# Nanobody design against LolA

The target is the outer membrane lipoprotein carrier protein LolA from Bacteroidaceae.

Target sequence: MLKLKKIYLLVLAFCLSTGVFAQKDKQAREVLDKTAAAMKNAGGIRAVFGGTSNGTLLLKGEQFYLNSGGVQSWFDGKTQWSYLESSGEVNISSPTPEELQGINPYSLLSLYKNGYNYKYTGVKKHNGKQGYEVILTPEQEQNVTSITLFVSKTYEPLYIKILQSNKTVNEIIVSSYQTHQPLDDASFRFDKRKYPDAEVIDLRN

Starting nanobody (VHH), numbered sequentially rather than by an antibody scheme: QVQLVESGGGLVQAGGSLRLSCAASGSAKFHIPIGWYRQAPGKQRELVAAINQSEHGYYADSVKGRFTLSRDNAKNTVYLQMNSLKPEDTAVYYCNVYWPQMYWGQGTQVTVSS

Backbone model:
């Protein structure tokens, strides 16, 4: 009993002393900060993506519109609408920042400063473009165990890979990334006039 | 965080039945719509059936009359009852919230032999 406890303590101390867990890497932080700044200064963004799912994402500030898999989702910075084309239903919610990560993967660029460790993994190449790769790891155990982000040399986020605790991998591969798009507030809200027969399901508290 | 776990798949002969389960854990409740999706080899993932909070169900034309959704809120579980199965129903089946999501589970394999 006592010798087994000493062995446990030695193994634990060895793992901690080798620096097994990622730190808040200065190079990774610089890439993340520059990417967040580039997105803030980009005005409206239109991204076309593939990978696990295909779709189109519009962004401006914290606002987004997502069209993928027969579902359209709008977020105006506070309220989310999700419209299922096949049933004509729209759901209204007030998502938490954590819930937004499951919908808009770029939301991590508003969240990485708290609750994450990050490592710079070097210069990489994606779809013929050179850029920088960073891996983010939550400090607390969560469904998501790591996020790999690739940004171009101009800090365009063009690849995101998400590893979940059940070993599922989800990838977002950006094929088109356009900045300074003329997006207004109406682009980020559900318009009942366009969907007059939609059944509204209000999930807000 | 919400985790959705699929189960209940298996091998069945054509004309047979299976019941799939989608169980939620954590603090989330089934206040949000749940969709069942499937992906056959070489094809894109498609929405097969969905159920909202009002228990109104959507079904793809290929499964109407054969597949039935139900919800047990006490168990935080949505069921997909699949009857009169056809070889064309062979796929990995996934459950998820039905709005766009990039997080998917392992799924549950359904194989329908002729």
């Amino acid at each position: 009993m006592l010798k087994l406890k000493k062995i446990y303590l030695l193994v634990l101390a060895f793992c901690l002393s080798t620096g097994v867990f990622a730190q808040k890497d200065k190079q990774a932080r610089e890439v993340l900060d520059k990417t967040a700044a580039a997105m803030k200064n980009a005005g409206g963004i239109r991204a076309v993506f593939g990978g696990t799912s295909n779709g189109t994402l519009l962004l401006k500030g914290e606002q987004f519109y997502l069209n993928s898999g027969g579902v359209q989702s709008w977020f105006d910075g506070k309220t989310q609408w999700s419209y299922l084309e096949s049933s004509g239903e729209v759901n209204i919610s007030s998502p938490t920042p954590e819930e937004l990560q499951g919908i808009n993967p770029y939301s991590l660029l508003s969240l990485y400063k708290n609750g994450y460790n990050y490592k710079y993994t070097g210069v990489k190449k994606h779809n013929g473009k050179q850029g920088y790769e960073v891996i983010l790891t939550p400090e607390q155990e969560q469904n998501v165990t790591s996020i790999t982000l690739f940004v171009s040399k101009t800090y365009e986020p063009l690849y995101i890979k998400i590893l979940q605790s059940n070993k599922t991998v989800n990838e977002i591969i950006v094929s088109s990334y356009q900045t300074h798009q003329p997006l207004d507030d109406a682009s980020f809200r559900f318009d009942k006039r366009k969907y007059p027969d939609a059944e509204v399901i209000d999930l807000r508290n | 965080q919400v985790q959705l776990v699929e189960s209940g798949g298996g091998l069945v002969q054509a004309g047979g039945s299976l019941r799939l389960s989608c169980a939620a854990s954590g603090s989330a409740k089934f206040h949000i719509p749940i969709g069942w999706y499937r992906q056959a080899p070489g094809k894109q993932r498609e929405l097969v059936a969905a159920i909202n909070q009002s228990e109104h169900g959507y079904y793809a034309d290929s499964v109407k009359g054969r597949f039935t959704l139900s919800r047990d809120n006490a168990k935080n579980t949505v069921y997909l009852q699949m009857n009169s199965l056809k070889p064309e129903d062979t796929a990995v089946y996934y459950c998820n919230v039905y709005w766009p999501q990039m997080y998917w589970g392992q799924g549950t394999q359904v194989t329908v032999s002729s």

All structures and binding outcomes here are computed predictions, and none comes from an experiment.

Round 1. P100G+M102F, in the binder's CDR3, is predicted to weaken binding relative to the starting design, which serves as the reference. The pair loosens the backbone and swaps a flexible side chain for an aromatic ring. Neither design can be placed reliably on the target, so contacts cannot explain the result.

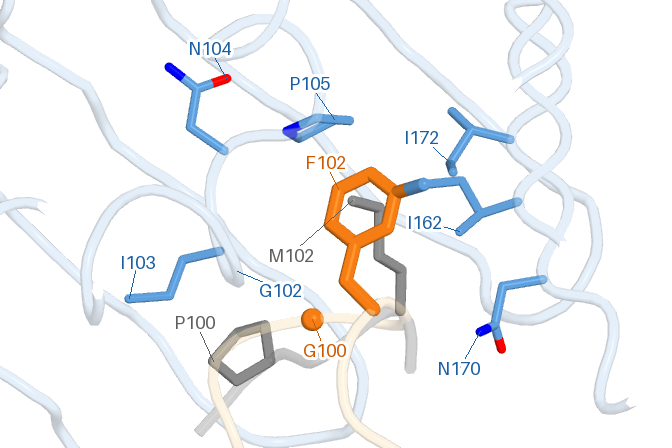
P100G+M102F near target Gly102, Pro105 and Ile162, with old side chains gray, new ones orange and target residues blue. Throughout, dashed lines are the polar contacts of just the one model drawn; the text goes by what most predictions agree on, which may be fewer bonds.

Round 2. Y98K, in CDR3, underperforms the reference in silico. A flexible, positively charged side chain appears less suitable here than tyrosine, although the binding mode is uncertain with either residue.

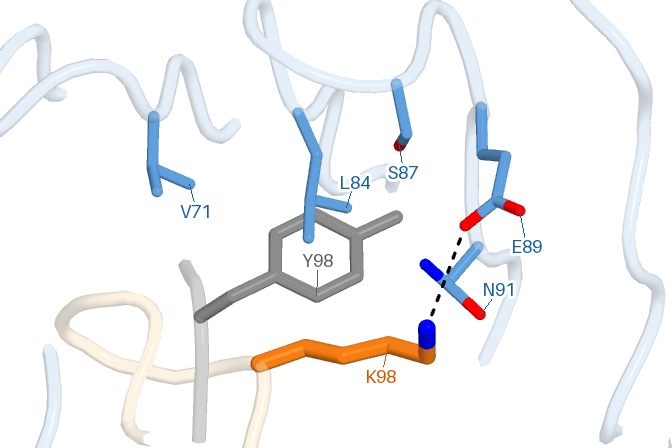
Y98K with target Val71, Leu84, Glu89 and Asn91.

Round 3. Y98S+Y103S is expected to reduce affinity. Both CDR3 positions keep a hydroxyl but lose an aromatic ring. Lost packing surface is a possible cause, but there is no dependable pose against which to check it.

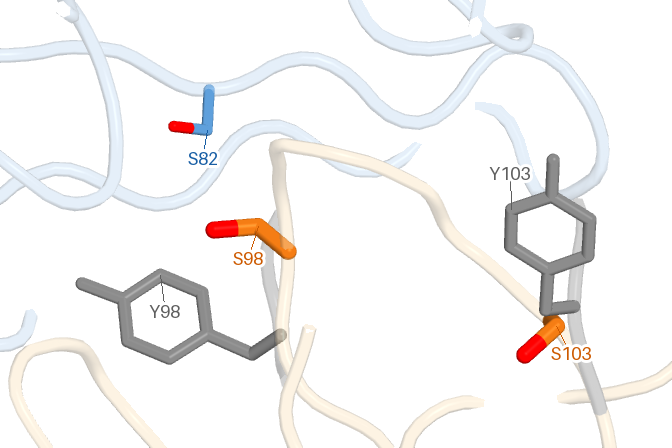
Y98S+Y103S with target Ser82, the old binder laid onto the new pose.

Round 4. P100R is predicted to diminish binding, and the starting design remains the reference. A long, charged side chain replaces the rigid proline in CDR3. The nanobody's placement stays unresolved, so the loss cannot be traced to a contact.

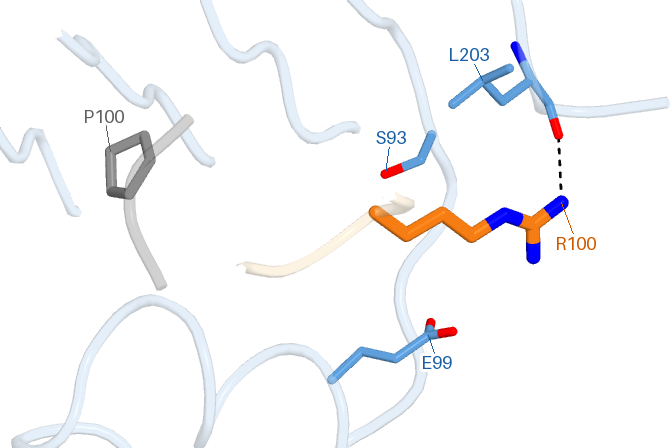
P100R with target Ser93, Glu99 and Leu203, the old binder laid onto the new pose.

Round 5. I32Y+Q101I is predicted to strengthen binding, and both substitutions enter the reference. The model now settles on a credible pose. In CDR1, Tyr32 grazes a mostly polar target patch that includes Gln80, Asn91 and Glu99, while in CDR3 the backbone of Ile101 hydrogen-bonds to target Asn170. That bond does not require isoleucine, so these light contacts explain little of the gain, and neither substitution can be credited alone.

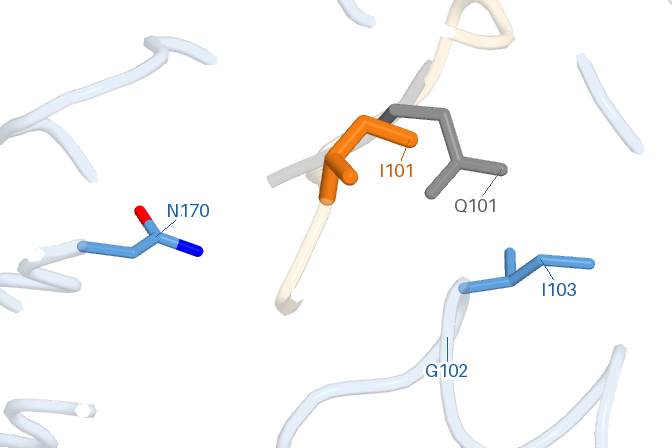
Q101I with target Gly102, Ile103 and Asn170.

Round 6. P33D+M102L is predicted to destabilize the complex. Pro33 in CDR1 rests against target Ser82 and Leu84, whereas Asp33, in a shifted pose, only brushes target Glu99 and Leu203. In CDR3, Leu102 keeps much of the methionine's packing, trades target Leu108 for Ile172, and adds backbone hydrogen bonds to target Gly102 and Asn170. Replacing a packed proline with a carboxylate near a glutamate may be the costlier change, but the effects are not separated.

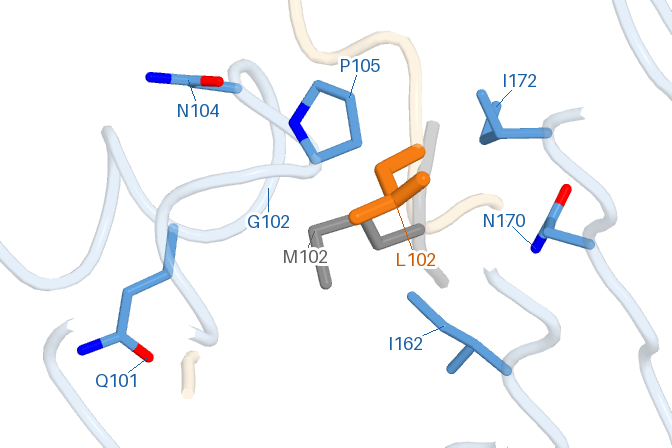
M102L with target Gly102, Pro105, Ile162, Asn170 and Ile172.

Round 7. With H31T+W99A, the design underperforms in silico. His31 in CDR1 lies against target Leu203 and bonds through its backbone to target Asn91; Thr31 merely skims target Glu99. In CDR3, Trp99 packs against the hydrophobic target residues Leu66 and Ile103, while Ala99 makes only faint contact. The pose moves, plausibly because a methyl group cannot fill the space left by an indole ring.

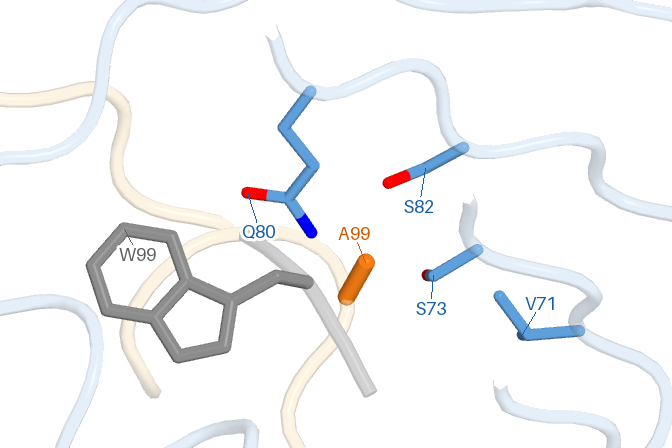
W99A with target Val71, Ser73, Gln80 and Ser82, the old binder laid onto the new pose.

Round 8. Y32V+I101Y leaves predicted binding about the same and is not carried forward. Binder Val32 loses the tyrosine's light contacts, and binder Tyr101 leans on target Gly102 in place of the backbone bond to target Asn170. As the pose shifts, binder His31 loses its contacts, but binder Leu47 and Tyr58 gain packing against target Leu84 and Ser87, respectively. Gains and losses may roughly cancel.

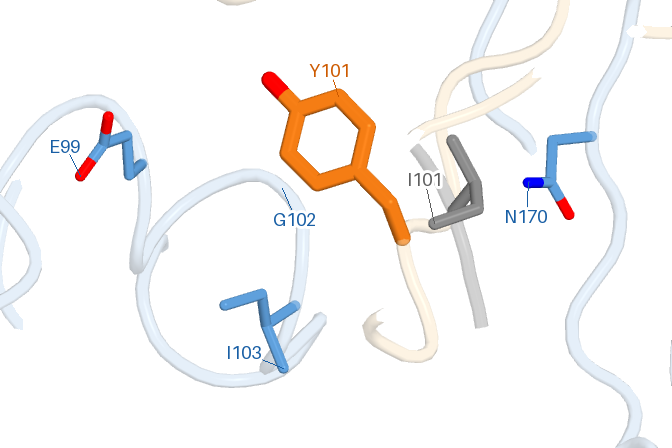
I101Y with target Glu99, Gly102, Ile103 and Asn170.

Round 9. Y32H+N52V is expected to reduce affinity. In the reference, Asn52 of CDR2 sits against target Leu84 and Glu89, hydrogen-bonding to the Glu89 backbone and to target Asn91. Valine is similar in size but its side chain cannot form such bonds, which may matter more than the change at the loosely engaged binder Tyr32. The variant has no reliable pose to confirm this.

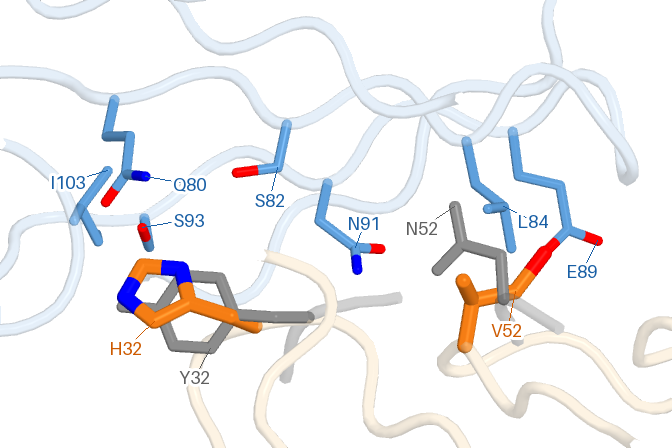
Y32H+N52V with target Gln80, Leu84, Glu89 and Asn91.

Round 10. H31D+Y98V is predicted to weaken binding sharply. The reference has binder Tyr98 against target Val71, and binder His31 against target Asn91 and Leu203, while the variant can no longer be placed with confidence. Short, branched valine probably lacks the reach of tyrosine, though the new negative charge in CDR1 could also contribute.

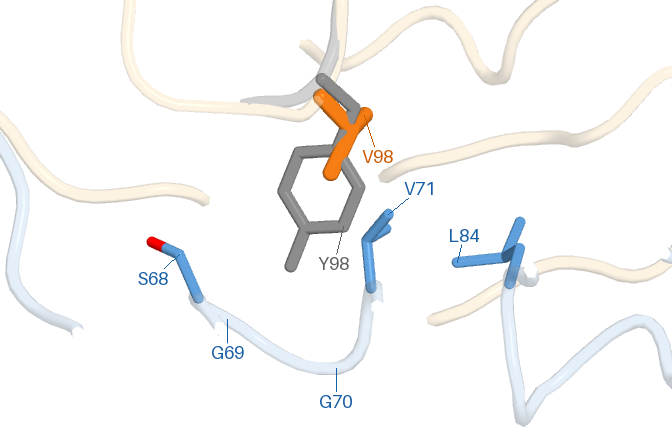
Y98V with target Ser68, Val71 and Leu84, the variant laid onto the earlier design's pose.

Round 11. N52F+S54E, both in CDR2, is predicted to diminish binding. Binder Phe52 packs against target Leu84 and Ile201 but gives up the asparagine's hydrogen bonds. Binder Ser54 bonds to target Glu89, whereas Glu54 finds no lasting partner, perhaps because the like charges repel. In the altered pose binder His56 picks up a bond to Glu89, apparently too little to compensate.

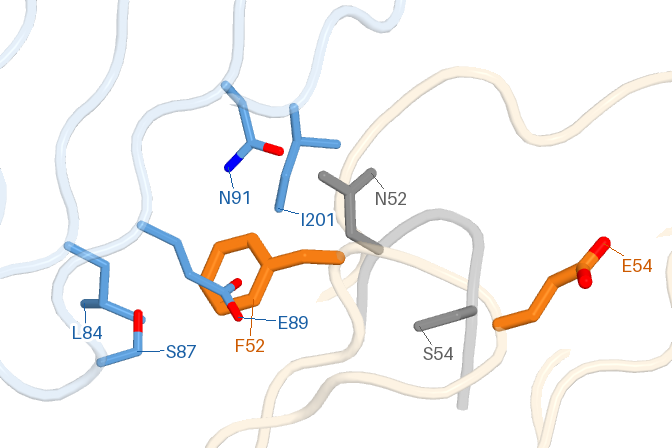
N52F+S54E with target Leu84, Glu89, Asn91 and Ile201, the old binder laid onto the new pose.

Round 12. Q53A+G57H, also in CDR2, underperforms by a wide margin in silico. Binder Gln53 lies against target Asn91 and Ile201 with its backbone bonded to target Glu89, and binder Gly57 just reaches target Ser86. Alanine offers less packing surface, and histidine may crowd the loop or restrict a conformation that glycine allows. Both ideas are tentative because the variant's pose is uncertain.

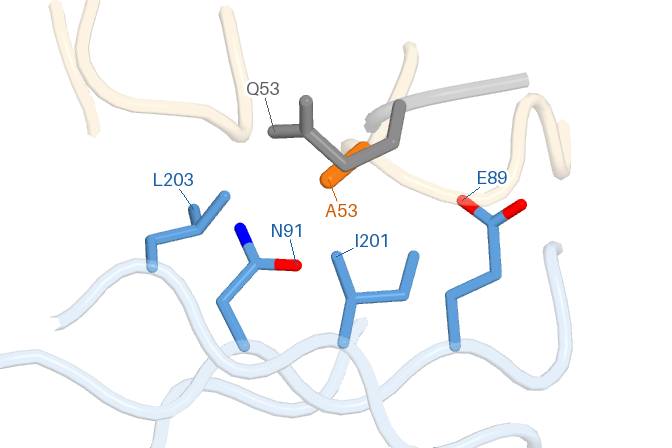
Q53A with target Glu89, Asn91, Ile201 and Leu203, the variant laid onto the earlier design's pose.

Round 13. I101L+Y103I is predicted to destabilize the complex. Binder Leu101 loses the backbone bond to target Asn170 and has only glancing contact with target Ser53, Ser68 and Gly102. Binder Tyr103 covers target Gly102 and Val144, while Ile103 meets target Ile162 and Asn170 instead. The pose shifts and CDR1 loses contacts, suggesting that side-chain shape matters in this part of CDR3 as well as hydrophobicity.

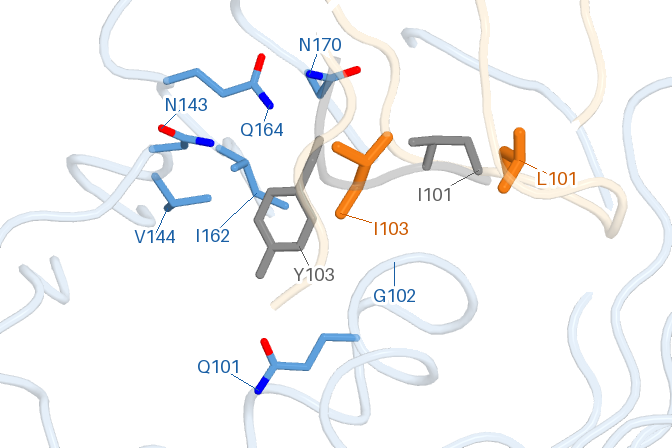
I101L+Y103I with target Gly102, Val144, Ile162 and Asn170.

Round 14. For Y32A+N52R, the expectation is reduced affinity. Alanine removes the CDR1 ring, and arginine, although a good hydrogen-bond donor, is probably too long to reproduce the bonds from binder Asn52 to target Glu89 and Asn91. No trustworthy pose emerges. Together with rounds 9 and 11, this suggests a preference for a compact polar residue at binder position 52, though each test includes another substitution.

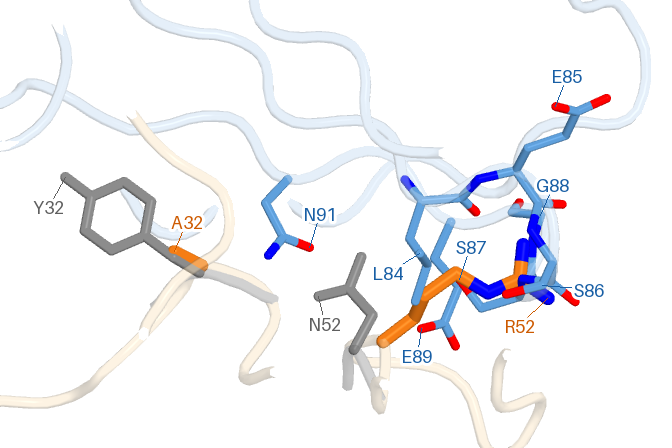
Y32A+N52R with target Leu84, Glu89 and Asn91, the variant laid onto the earlier design's pose.

Round 15. Y32E+Y98L is predicted to weaken binding, so the round 5 design remains the reference. Binder Glu32 retains only a slight touch on target Ser93. Binder Leu98 grazes target Val71 and Leu84, where tyrosine packs properly against Val71. Despite new bonds elsewhere, to target Asn166 and Asn170, the result fits a preference for the aromatic ring at binder position 98.

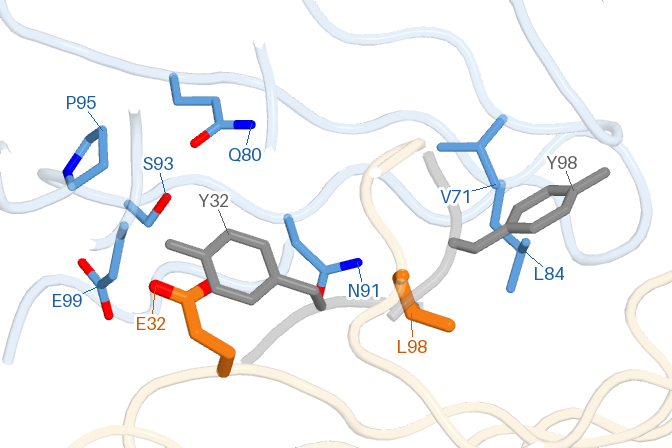
Y32E+Y98L with target Val71, Leu84, Ser93 and Glu99.

Round 16. P100G is predicted to boost binding greatly and joins the reference. The residue itself hardly engages the target: proline brushes target Ser53, and glycine brushes target Gly102. Around it, however, the pose changes. Binder Tyr98 gains a hydrogen bond to target Asn91, binder Trp99 packs against target Ser82, and binder Asn52 bonds to the side chain of target Glu89, while CDR1 gives up some contacts. Glycine's backbone freedom probably lets its aromatic neighbors seat better. The same substitution is part of the losing pair in round 1, so either M102F outweighs it there or its benefit depends on the round 5 changes.

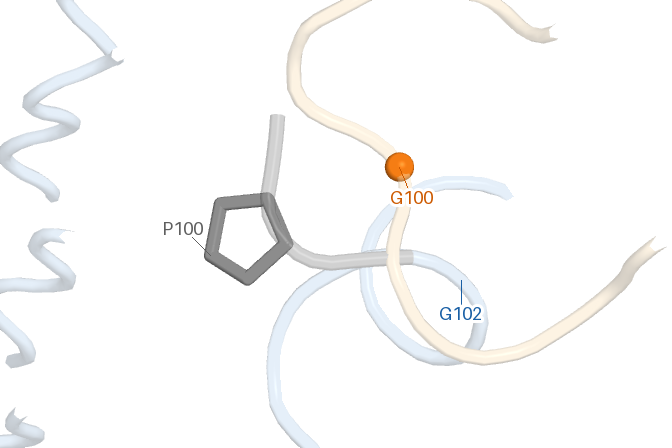
P100G with target Gly102, the old binder laid onto the new pose.

Round 17. Q53P+M102V is expected to enhance affinity, and the pair is carried forward. Binder Pro53 rests on target Leu203, as the glutamine does. Binder Val102 preserves the methionine's packing against target Gln101, Gly102, Pro105 and Ile162, along with its backbone bonds to target Gly102 and Asn170. Next door, binder Tyr103 gains a hydrogen bond to target Gln101. The less flexible residues may hold the same contacts at a lower entropic cost, but their separate contributions are unknown.

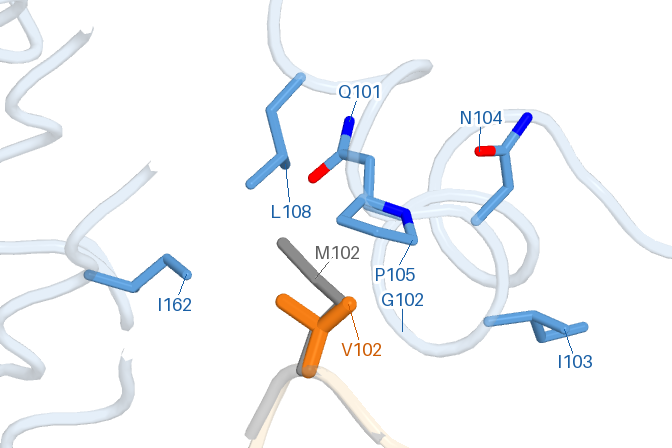
M102V with target Gln101, Gly102, Pro105 and Ile162.

Round 18. W99A+V102F is predicted to destabilize the complex severely and is not kept. Binder Trp99 spans target Ser82, Asn91, Ile103 and Leu203, whereas alanine is left with marginal contacts. Binder Phe102 reaches target Phe49, Pro105 and Ile172 but loses the valine's backbone bonds, and binder Tyr98 and Tyr103 lose hydrogen bonds too. A likely reading is that one site is left hollow while the other is overfilled, in keeping with rounds 7 and 1.

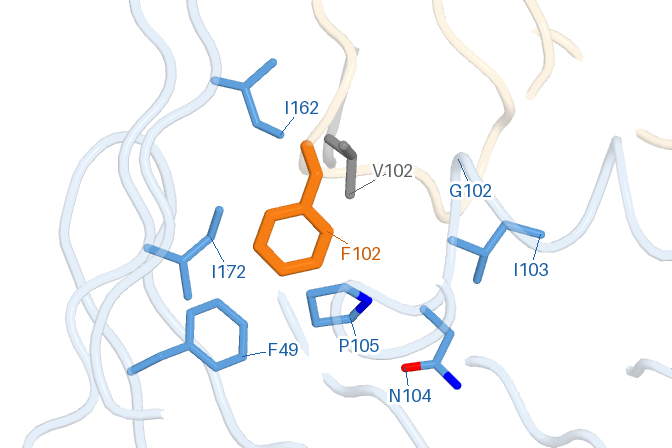
V102F with target Phe49, Pro105, Ile162 and Ile172.

The best design overall is that of round 17. It carries I32Y+Q53P+P100G+Q101I+M102V, far outperforms the starting design in silico, and has a confidently modelled interface.

Final sequence: QVQLVESGGGLVQAGGSLRLSCAASGSAKFHYPIGWYRQAPGKQRELVAAINPSEHGYYADSVKGRFTLSRDNAKNTVYLQMNSLKPEDTAVYYCNVYWGIVYWGQGTQVTVSS

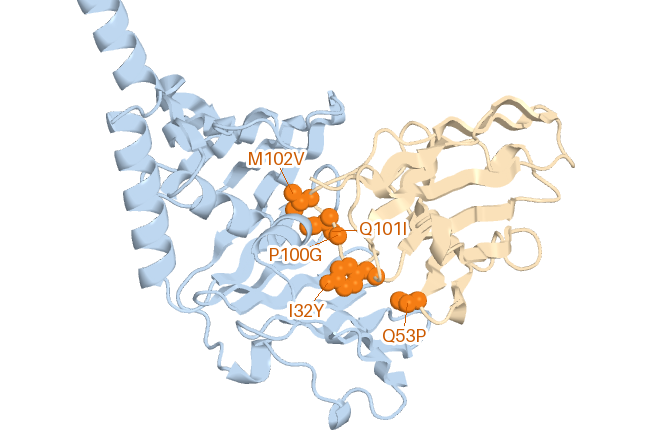
The whole final complex, with the target pale blue, the binder pale orange and side chains that differ from the start as orange spheres.

## What LolA wants from a binder

The predictions favor an interface carried by CDR3, with large aromatics followed by a flexible residue. Binder Tyr98 packs against target Val71 and Leu84 while bonding to Asn91, and binder Trp99 reaches from the target's strands to its helical Ile103. Glycine at binder position 100 is the only substitution with a gain shown in isolation.

Further along, they favor moderately sized aliphatic residues and another tyrosine. Binder Ile101 meets the target's hydrophobic Phe49, Leu66 and Pro105, binder Val102 meets target Pro105 and Ile162, and both bond backbone to backbone with target Gly102. Binder Tyr103 combines packing against target Val144 and Ile162 with a bond to target Gln101.

Outside CDR3, the favored design offers hydrogen-bond donors to acidic residues: binder Asn52 and His56 to target Glu89, and binder Tyr32 to target Glu99, although round 8 suggests that Tyr32 is replaceable in the earlier pose. Binder Tyr32, Pro33 and Pro53 gather around target Leu203. Framework residues, including Gln3, Trp104 and Gln106, add hydrogen bonds whose importance is untested.

The predictions argue against replacing the binder's aromatics at 98, 99 or 103, exchanging Asn52 for a nonpolar or long side chain, putting phenylalanine at 102, or adding acidic residues to CDR1 or CDR2. Most of these cautions rest on paired substitutions, so they are less certain for any single position.